Client: The target is the tRNA threonylcarbamoyladenosine biosynthesis protein TsaE: MEWTSNSPDETRFLGTQLLRDFPELKVICLYGSLGSGKTCFVKGIGEALGIEAGLIKSPTFTHLFEYQTKVRILYHFDFYRQEELGSFDWDWWNELLGRDNDLLVVEWADRIFSYLPENRLDVRFISGKNQERKLEFKFLP

The starting nanobody is: QVQLQESGGGLVQAGGSLRLSCAASGSSISNDNAGWYRQAPGKQREFVAISSGGTAAYAGSVKGRFTISRDNAKNTVYLQMNSLEPEDTAVYYCNVFRRLEQYWGQGTQVTVSA

Consultant: Every structure and binding outcome here comes from prediction, not measurement.

Client: Numbering sequentially along each chain, binder F97 in CDR3 rests against target W3, L14 and Q17. Would F97R be predicted to bind less well than the starting design?

Consultant: Yes, less well. No reliable pose emerges, so its contacts are unknown. A long, charged side chain probably suits the greasy surface of W3 and L14 poorly.

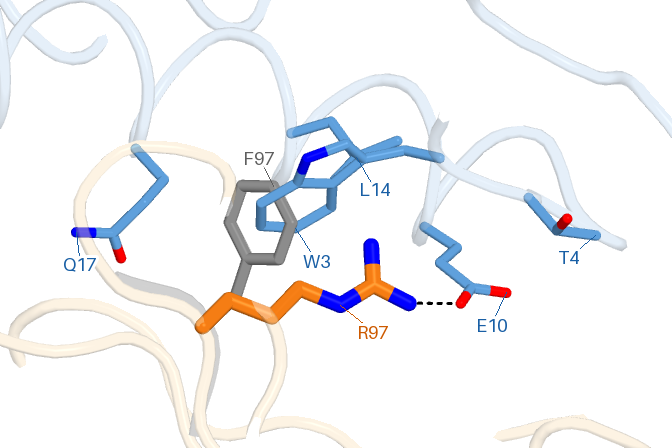
F97R, with the old side chain gray, the new one orange, and target residues including W3, L14 and Q17 blue. In every panel, a dashed line is a polar contact in that particular model; some don't hold up in repeat predictions, and the text doesn't count them.

Client: Binder L100, also in CDR3, nestles among target M1, F22, F137 and F139. Is L100G harmful or helpful?

Consultant: Harmful, by prediction. The binder's placement becomes uncertain, likely because glycine has no side chain to fill that hydrophobic patch.

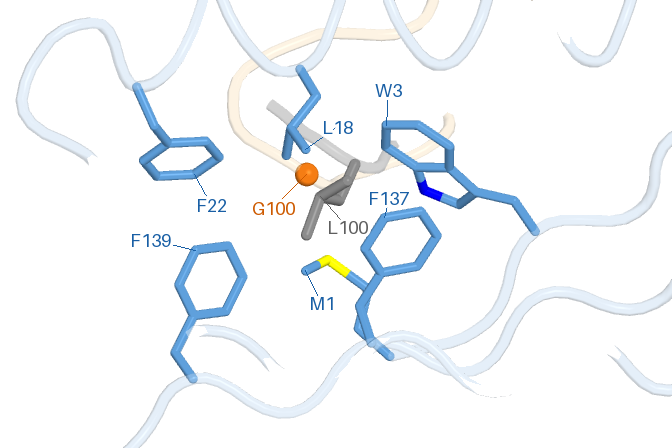
L100G beside target M1, F22, F137 and F139.

Client: Binder N31 in CDR1 grazes target Q17 and R20, and G53 in CDR2 grazes R20. Does N31V/G53N make a weaker binder?

Consultant: Yes, it is predicted to be weaker, with no dependable pose. Such light contacts don't explain the loss, and neither replacement can be blamed alone.

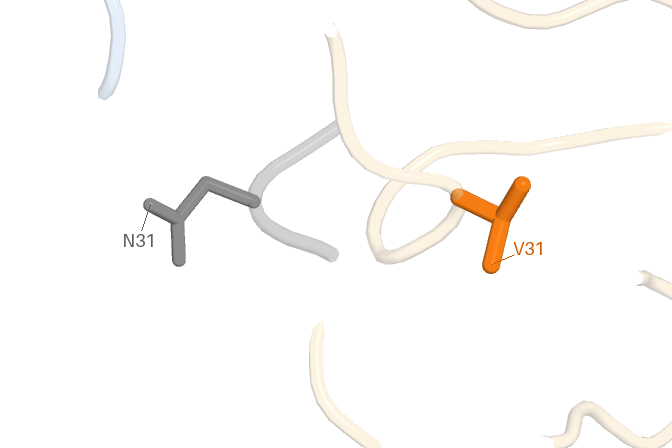
N31V laid onto the earlier design's pose, with no target residue close enough to draw.

Client: Binder A57 in CDR2 sits against target D9 and F13. Would A57Y bind better or worse?

Consultant: Worse than the starting design, the prediction says. Its contacts are unresolved, but tyrosine may be too bulky where a methyl group fits.

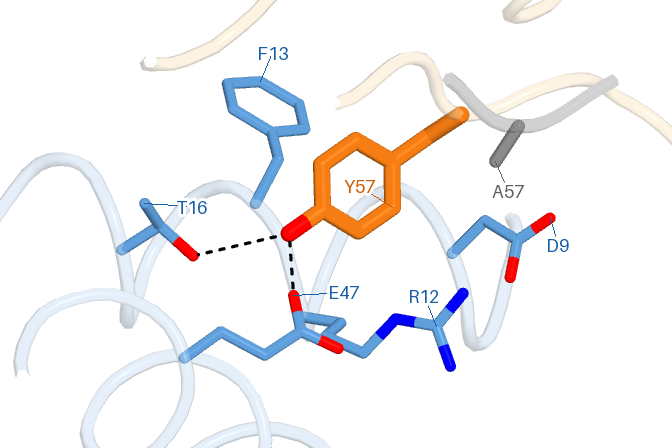
A57Y near target D9, R12 and F13.

Client: Back at binder F97, which covers target W3, L14 and Q17, does F97S impair binding?

Consultant: No, predicted binding is about the same, so F97 stays. Serine touches only W3, which suggests the aromatic ring is dispensable and arginine's trouble is its own charge or length.

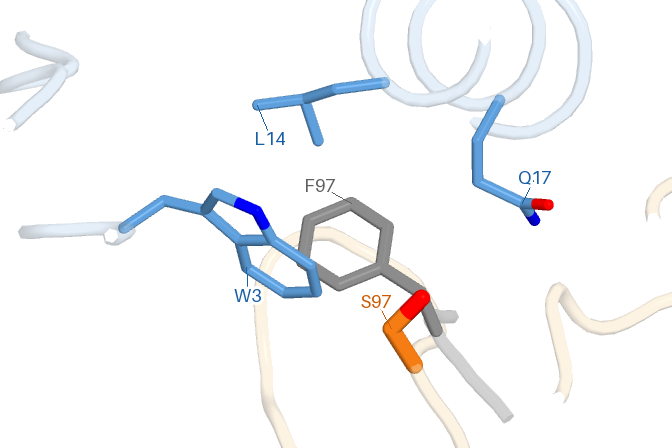
F97S with target W3, L14 and Q17.

Client: Does L100V, shortening the binder side chain that meets target M1, F22, F137 and F139, enhance affinity?

Consultant: No, expected affinity is diminished, and the pose is uncertain. Since valine and glycine both lose, the patch seems to need leucine's reach and shape as well as its hydrophobicity.

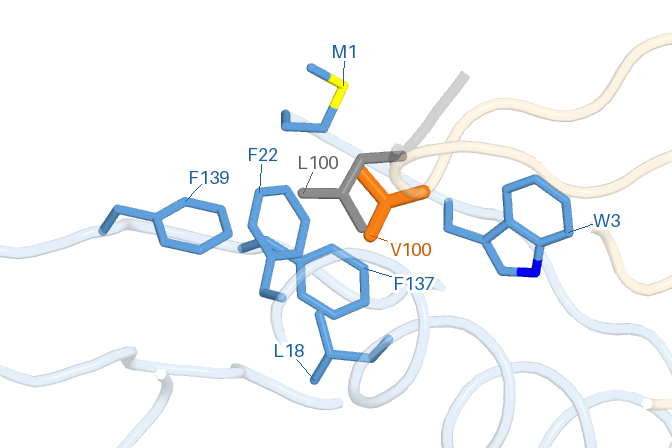
L100V beside target M1, F22, F137 and F139.

Client: Binder S52 in CDR2 touches target F13 and hydrogen-bonds to R20. Would S52N bind less well?

Consultant: No, it is predicted to bind better and becomes the best design so far. N52 still touches F13 and now bonds to R20 through its own backbone. The loop may sit more favorably that way.

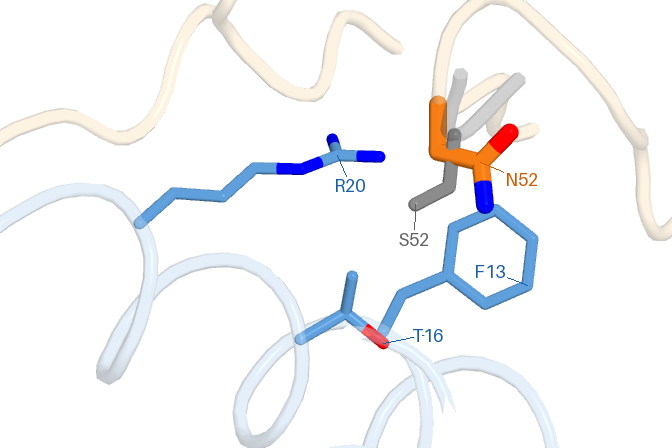
S52N with target F13, T16 and R20.

Client: With N52 carried forward, neighboring binder S51 only brushes target F13. Is S51A harmful or helpful?

Consultant: Neither, it is modelled as roughly neutral and isn't kept. Alanine brushes F13 just as lightly, so the serine hydroxyl probably contributes little.

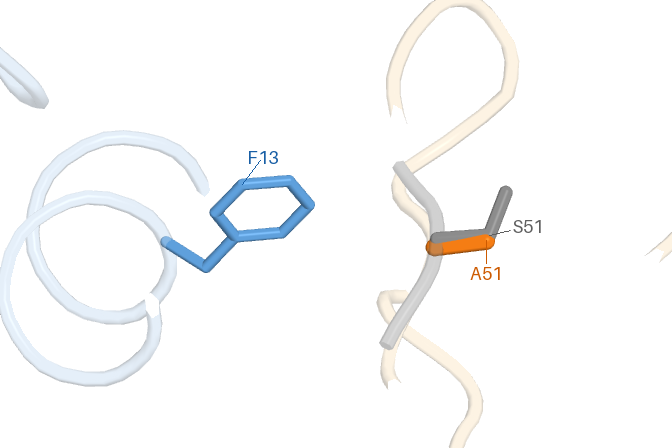
S51A near target F13.

Client: In the binder's CDR3, R98 skims target D21, while R99 lies against D21 and F22 and bonds to D21 through its backbone. Does R98P/R99L weaken binding?

Consultant: Yes, predicted binding is far weaker, with no trustworthy pose. Proline could distort the loop, and the replacements remove positive charges near the acidic D21, but their effects can't be separated.

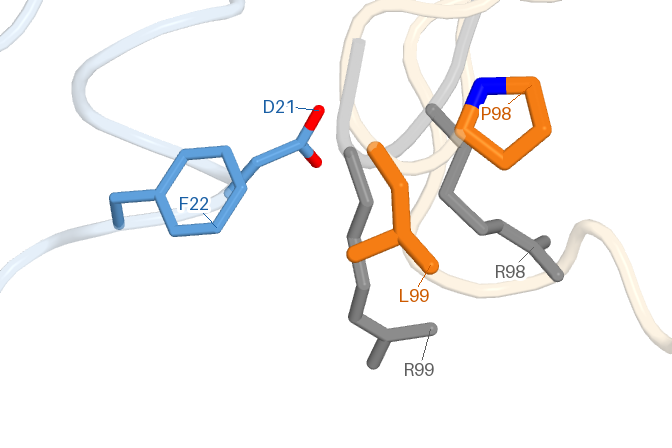
R98P/R99L with target D21 and F22.

Client: Binder D32 in CDR1 lies near the likewise negative target D21, and binder S51 brushes target F13. Would D32N/S51E bind better or worse than the best design so far?

Consultant: Better, by prediction, and both replacements carry forward. N32 lightly touches Q17 and D21, and E51 only brushes F13. Elsewhere, binder N31 gains a backbone hydrogen bond to target Q17, while binder Y37 and N52 settle against target E10 and R20, respectively. Relief of charge repulsion is a plausible reason, though this design isolates neither replacement.

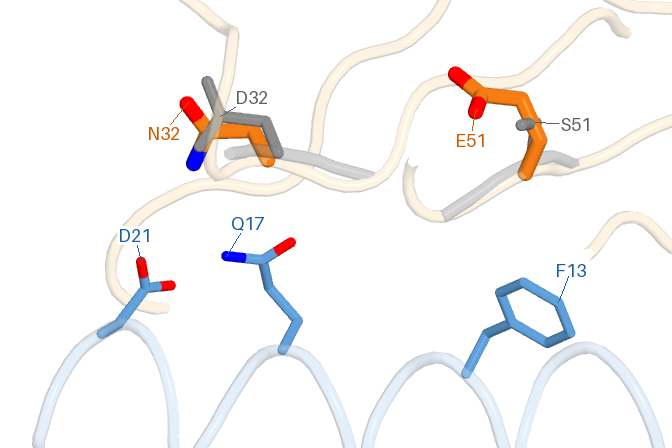
D32N/S51E with target F13, Q17 and D21.

Client: Binder F97 still spans target W3, L14 and Q17. Does F97T enhance affinity?

Consultant: Yes, computed affinity is enhanced, and T97 is kept. Of those partners it retains only Q17, so the contacts don't explain the gain. A compact, uncharged side chain may fit more easily, although serine gives no gain in the starting design.

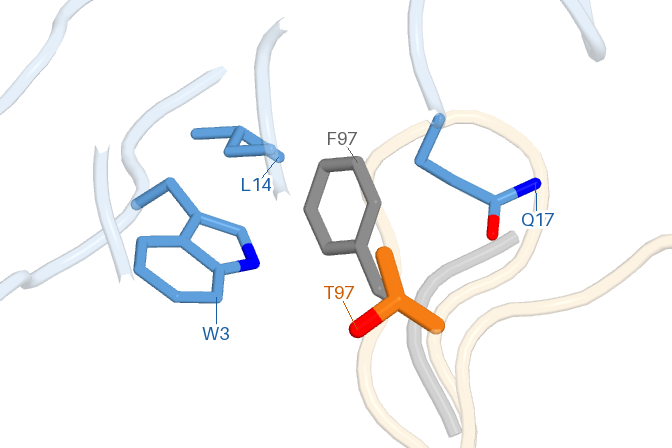
F97T with target W3, L14 and Q17.

Client: Binder E51 makes only glancing contact with target F13. Would E51Q bind less well than the best design so far?

Consultant: Yes, less well in the prediction, so E51 stays. Q51 remains at the fringe of F13, and binder T97 gains contact with target W3, neither of which explains the loss. The two side chains are similar in shape, so the negative charge may help here, perhaps indirectly.

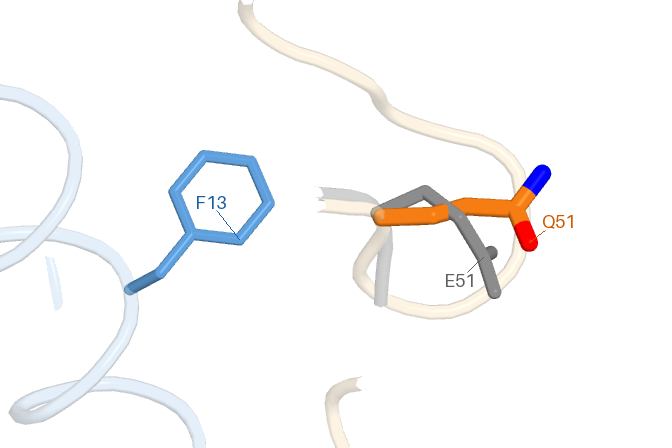
E51Q near target F13.

Client: Binder N33 in CDR1 lies against target F13 and Q17. It hydrogen-bonds to the backbone of F13, and its own backbone bonds to Q17. Is N33L harmful or helpful?

Consultant: Helpful, as modelled, making this the best design so far. Leucine gives up the bond to F13 but keeps the other contacts. Binder T97 trades target Q17 for packing and a hydrogen bond with W3. A nonpolar neighbor probably suits the F13 ring, and the new T97 contacts may help too.

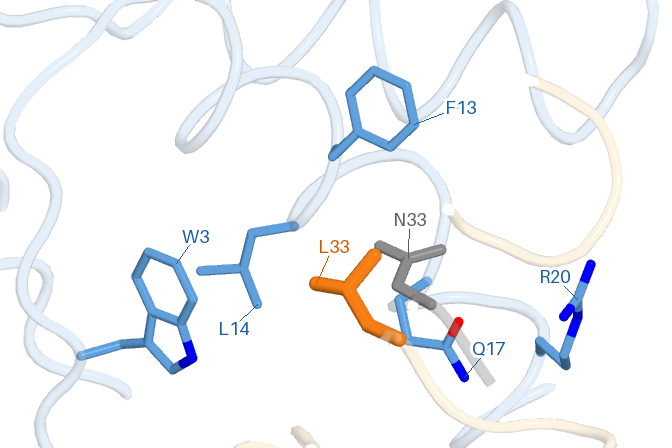
N33L among target W3, F13, L14 and Q17.

Client: Binder N52 touches target F13, with its backbone bonded to R20. Does N52W make a weaker binder?

Consultant: Yes, a far weaker one by prediction. Tryptophan spreads over target F13, T16, Q17 and R20 and hydrogen-bonds to Q17, but the backbone bond to R20 is gone. Despite the added contacts, its bulk may push the loop out of a favorable position.

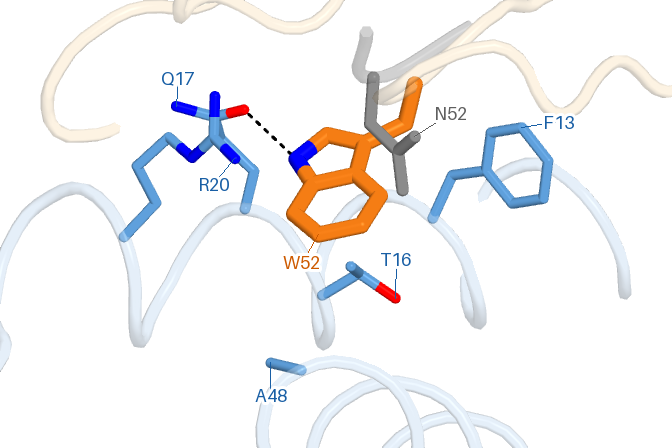
N52W with target F13, T16, Q17 and R20.

Client: Binder L33 rests on target F13 and Q17, with a backbone bond to Q17. Would L33F bind better or worse?

Consultant: It is expected to bind worse, so leucine stays. Phenylalanine keeps those contacts and also reaches target W3 and L14. The contacts show no obvious defect, but the rigid ring may crowd the site.

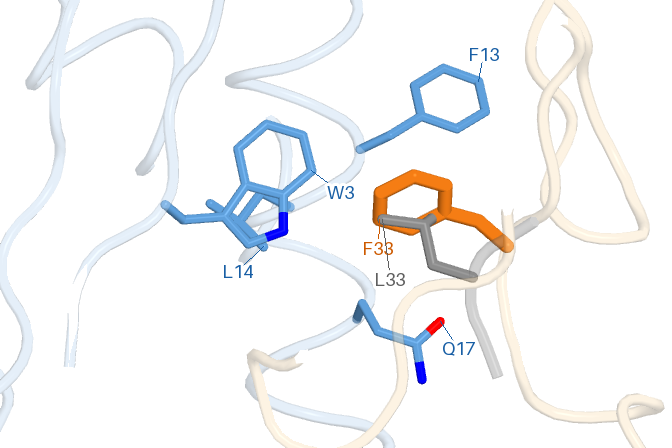
L33F among target W3, F13, L14 and Q17.

Client: Binder A34 in CDR1 has no consistent target contact, and T55 in CDR2 grazes target F13. Does A34V/T55A impair binding?

Consultant: No, modelled binding is left intact, but without a gain neither is kept. V34 also lacks a steady partner, while A55 sits more firmly against F13, apparently to little effect.

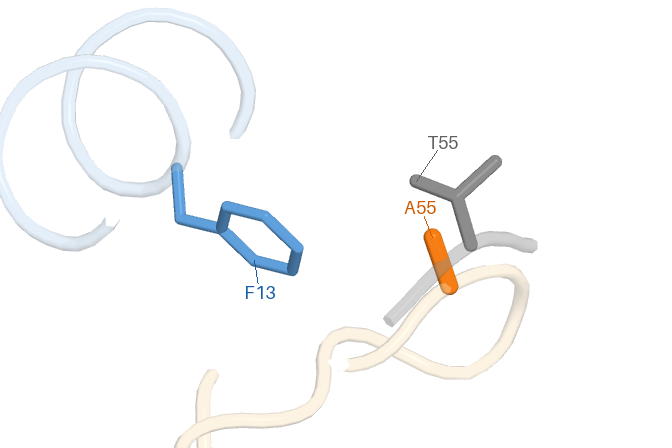
T55A, from A34V/T55A, beside target F13.

Client: Does T55A alone, at that same light contact with target F13, enhance affinity?

Consultant: No, predicted affinity is comparable, and T55 stays. Alanine again settles against F13. This suggests that neither replacement in the pair masks an effect of the other.

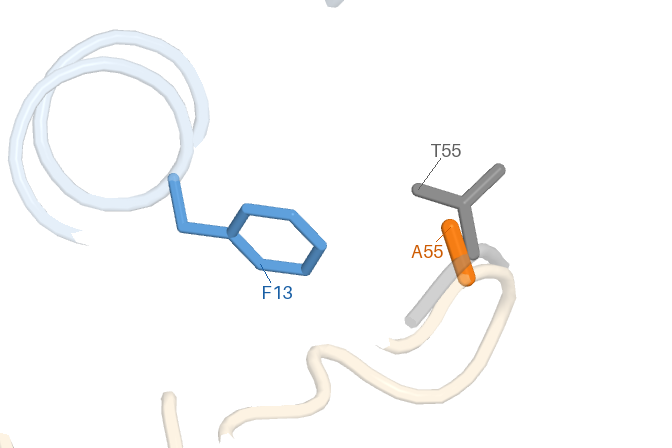
T55A alone beside target F13.

Client: Would T55V, making the binder side chain that grazes target F13 nonpolar, bind less well than the best design so far?

Consultant: No, about as well by prediction, and it isn't adopted. Valine leans on F13, while binder N52 loses its backbone bond to target R20. These changes may offset each other, or both may matter little.

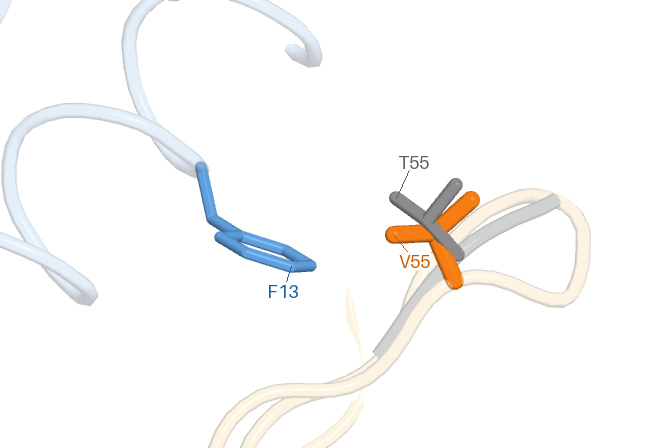
T55V beside target F13.

Client: Which design is best overall?

Consultant: The one carrying D32N/N33L/S51E/S52N/F97T, which has a confidently modelled interface and is predicted to bind far better than the start: QVQLQESGGGLVQAGGSLRLSCAASGSSISNNLAGWYRQAPGKQREFVAIENGGTAAYAGSVKGRFTISRDNAKNTVYLQMNSLEPEDTAVYYCNVTRRLEQYWGQGTQVTVSA

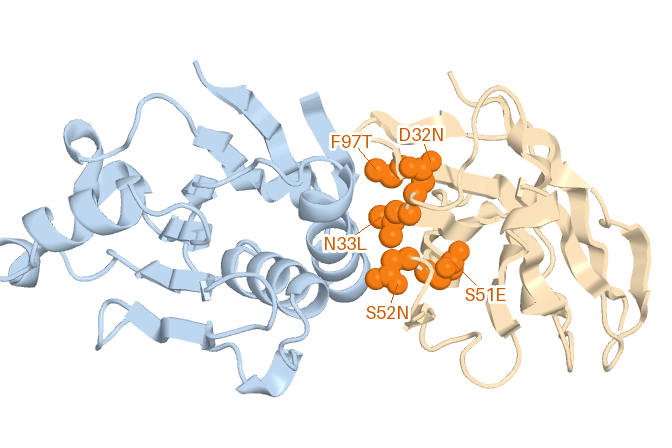
The whole final complex, with the target pale blue, the binder pale orange, and side chains that differ from the start as orange spheres.

Client: What does this target want from a binder?

Consultant: In CDR3, the predictions favor leucine at 100, reaching target M1, L18, F22, F137 and F139, and a small, hydrogen-bonding threonine at 97, which joins binder Q102 against target W3. They also favor retaining the binder's R98 and R99 pair, with R99 holding target D21 and F22.

Along the target helix bearing F13, Q17 and R20, they favor modest binder side chains: aliphatic leucine at 33, polar asparagine at 52 and tiny alanine at 57. The backbones of binder residues 31, 33 and 52 supply hydrogen bonds there. A neutral residue at 32 together with glutamate at 51 is preferred, while 55 tolerates alanine or valine. Binder Y37, F47 and I50 meet target E10, though no design tests them.

The predictions argue against shortening binder L100, putting arginine at 97, or placing large aromatic rings at 33, 52 or 57. Here, fit appears to matter more than touching additional target residues.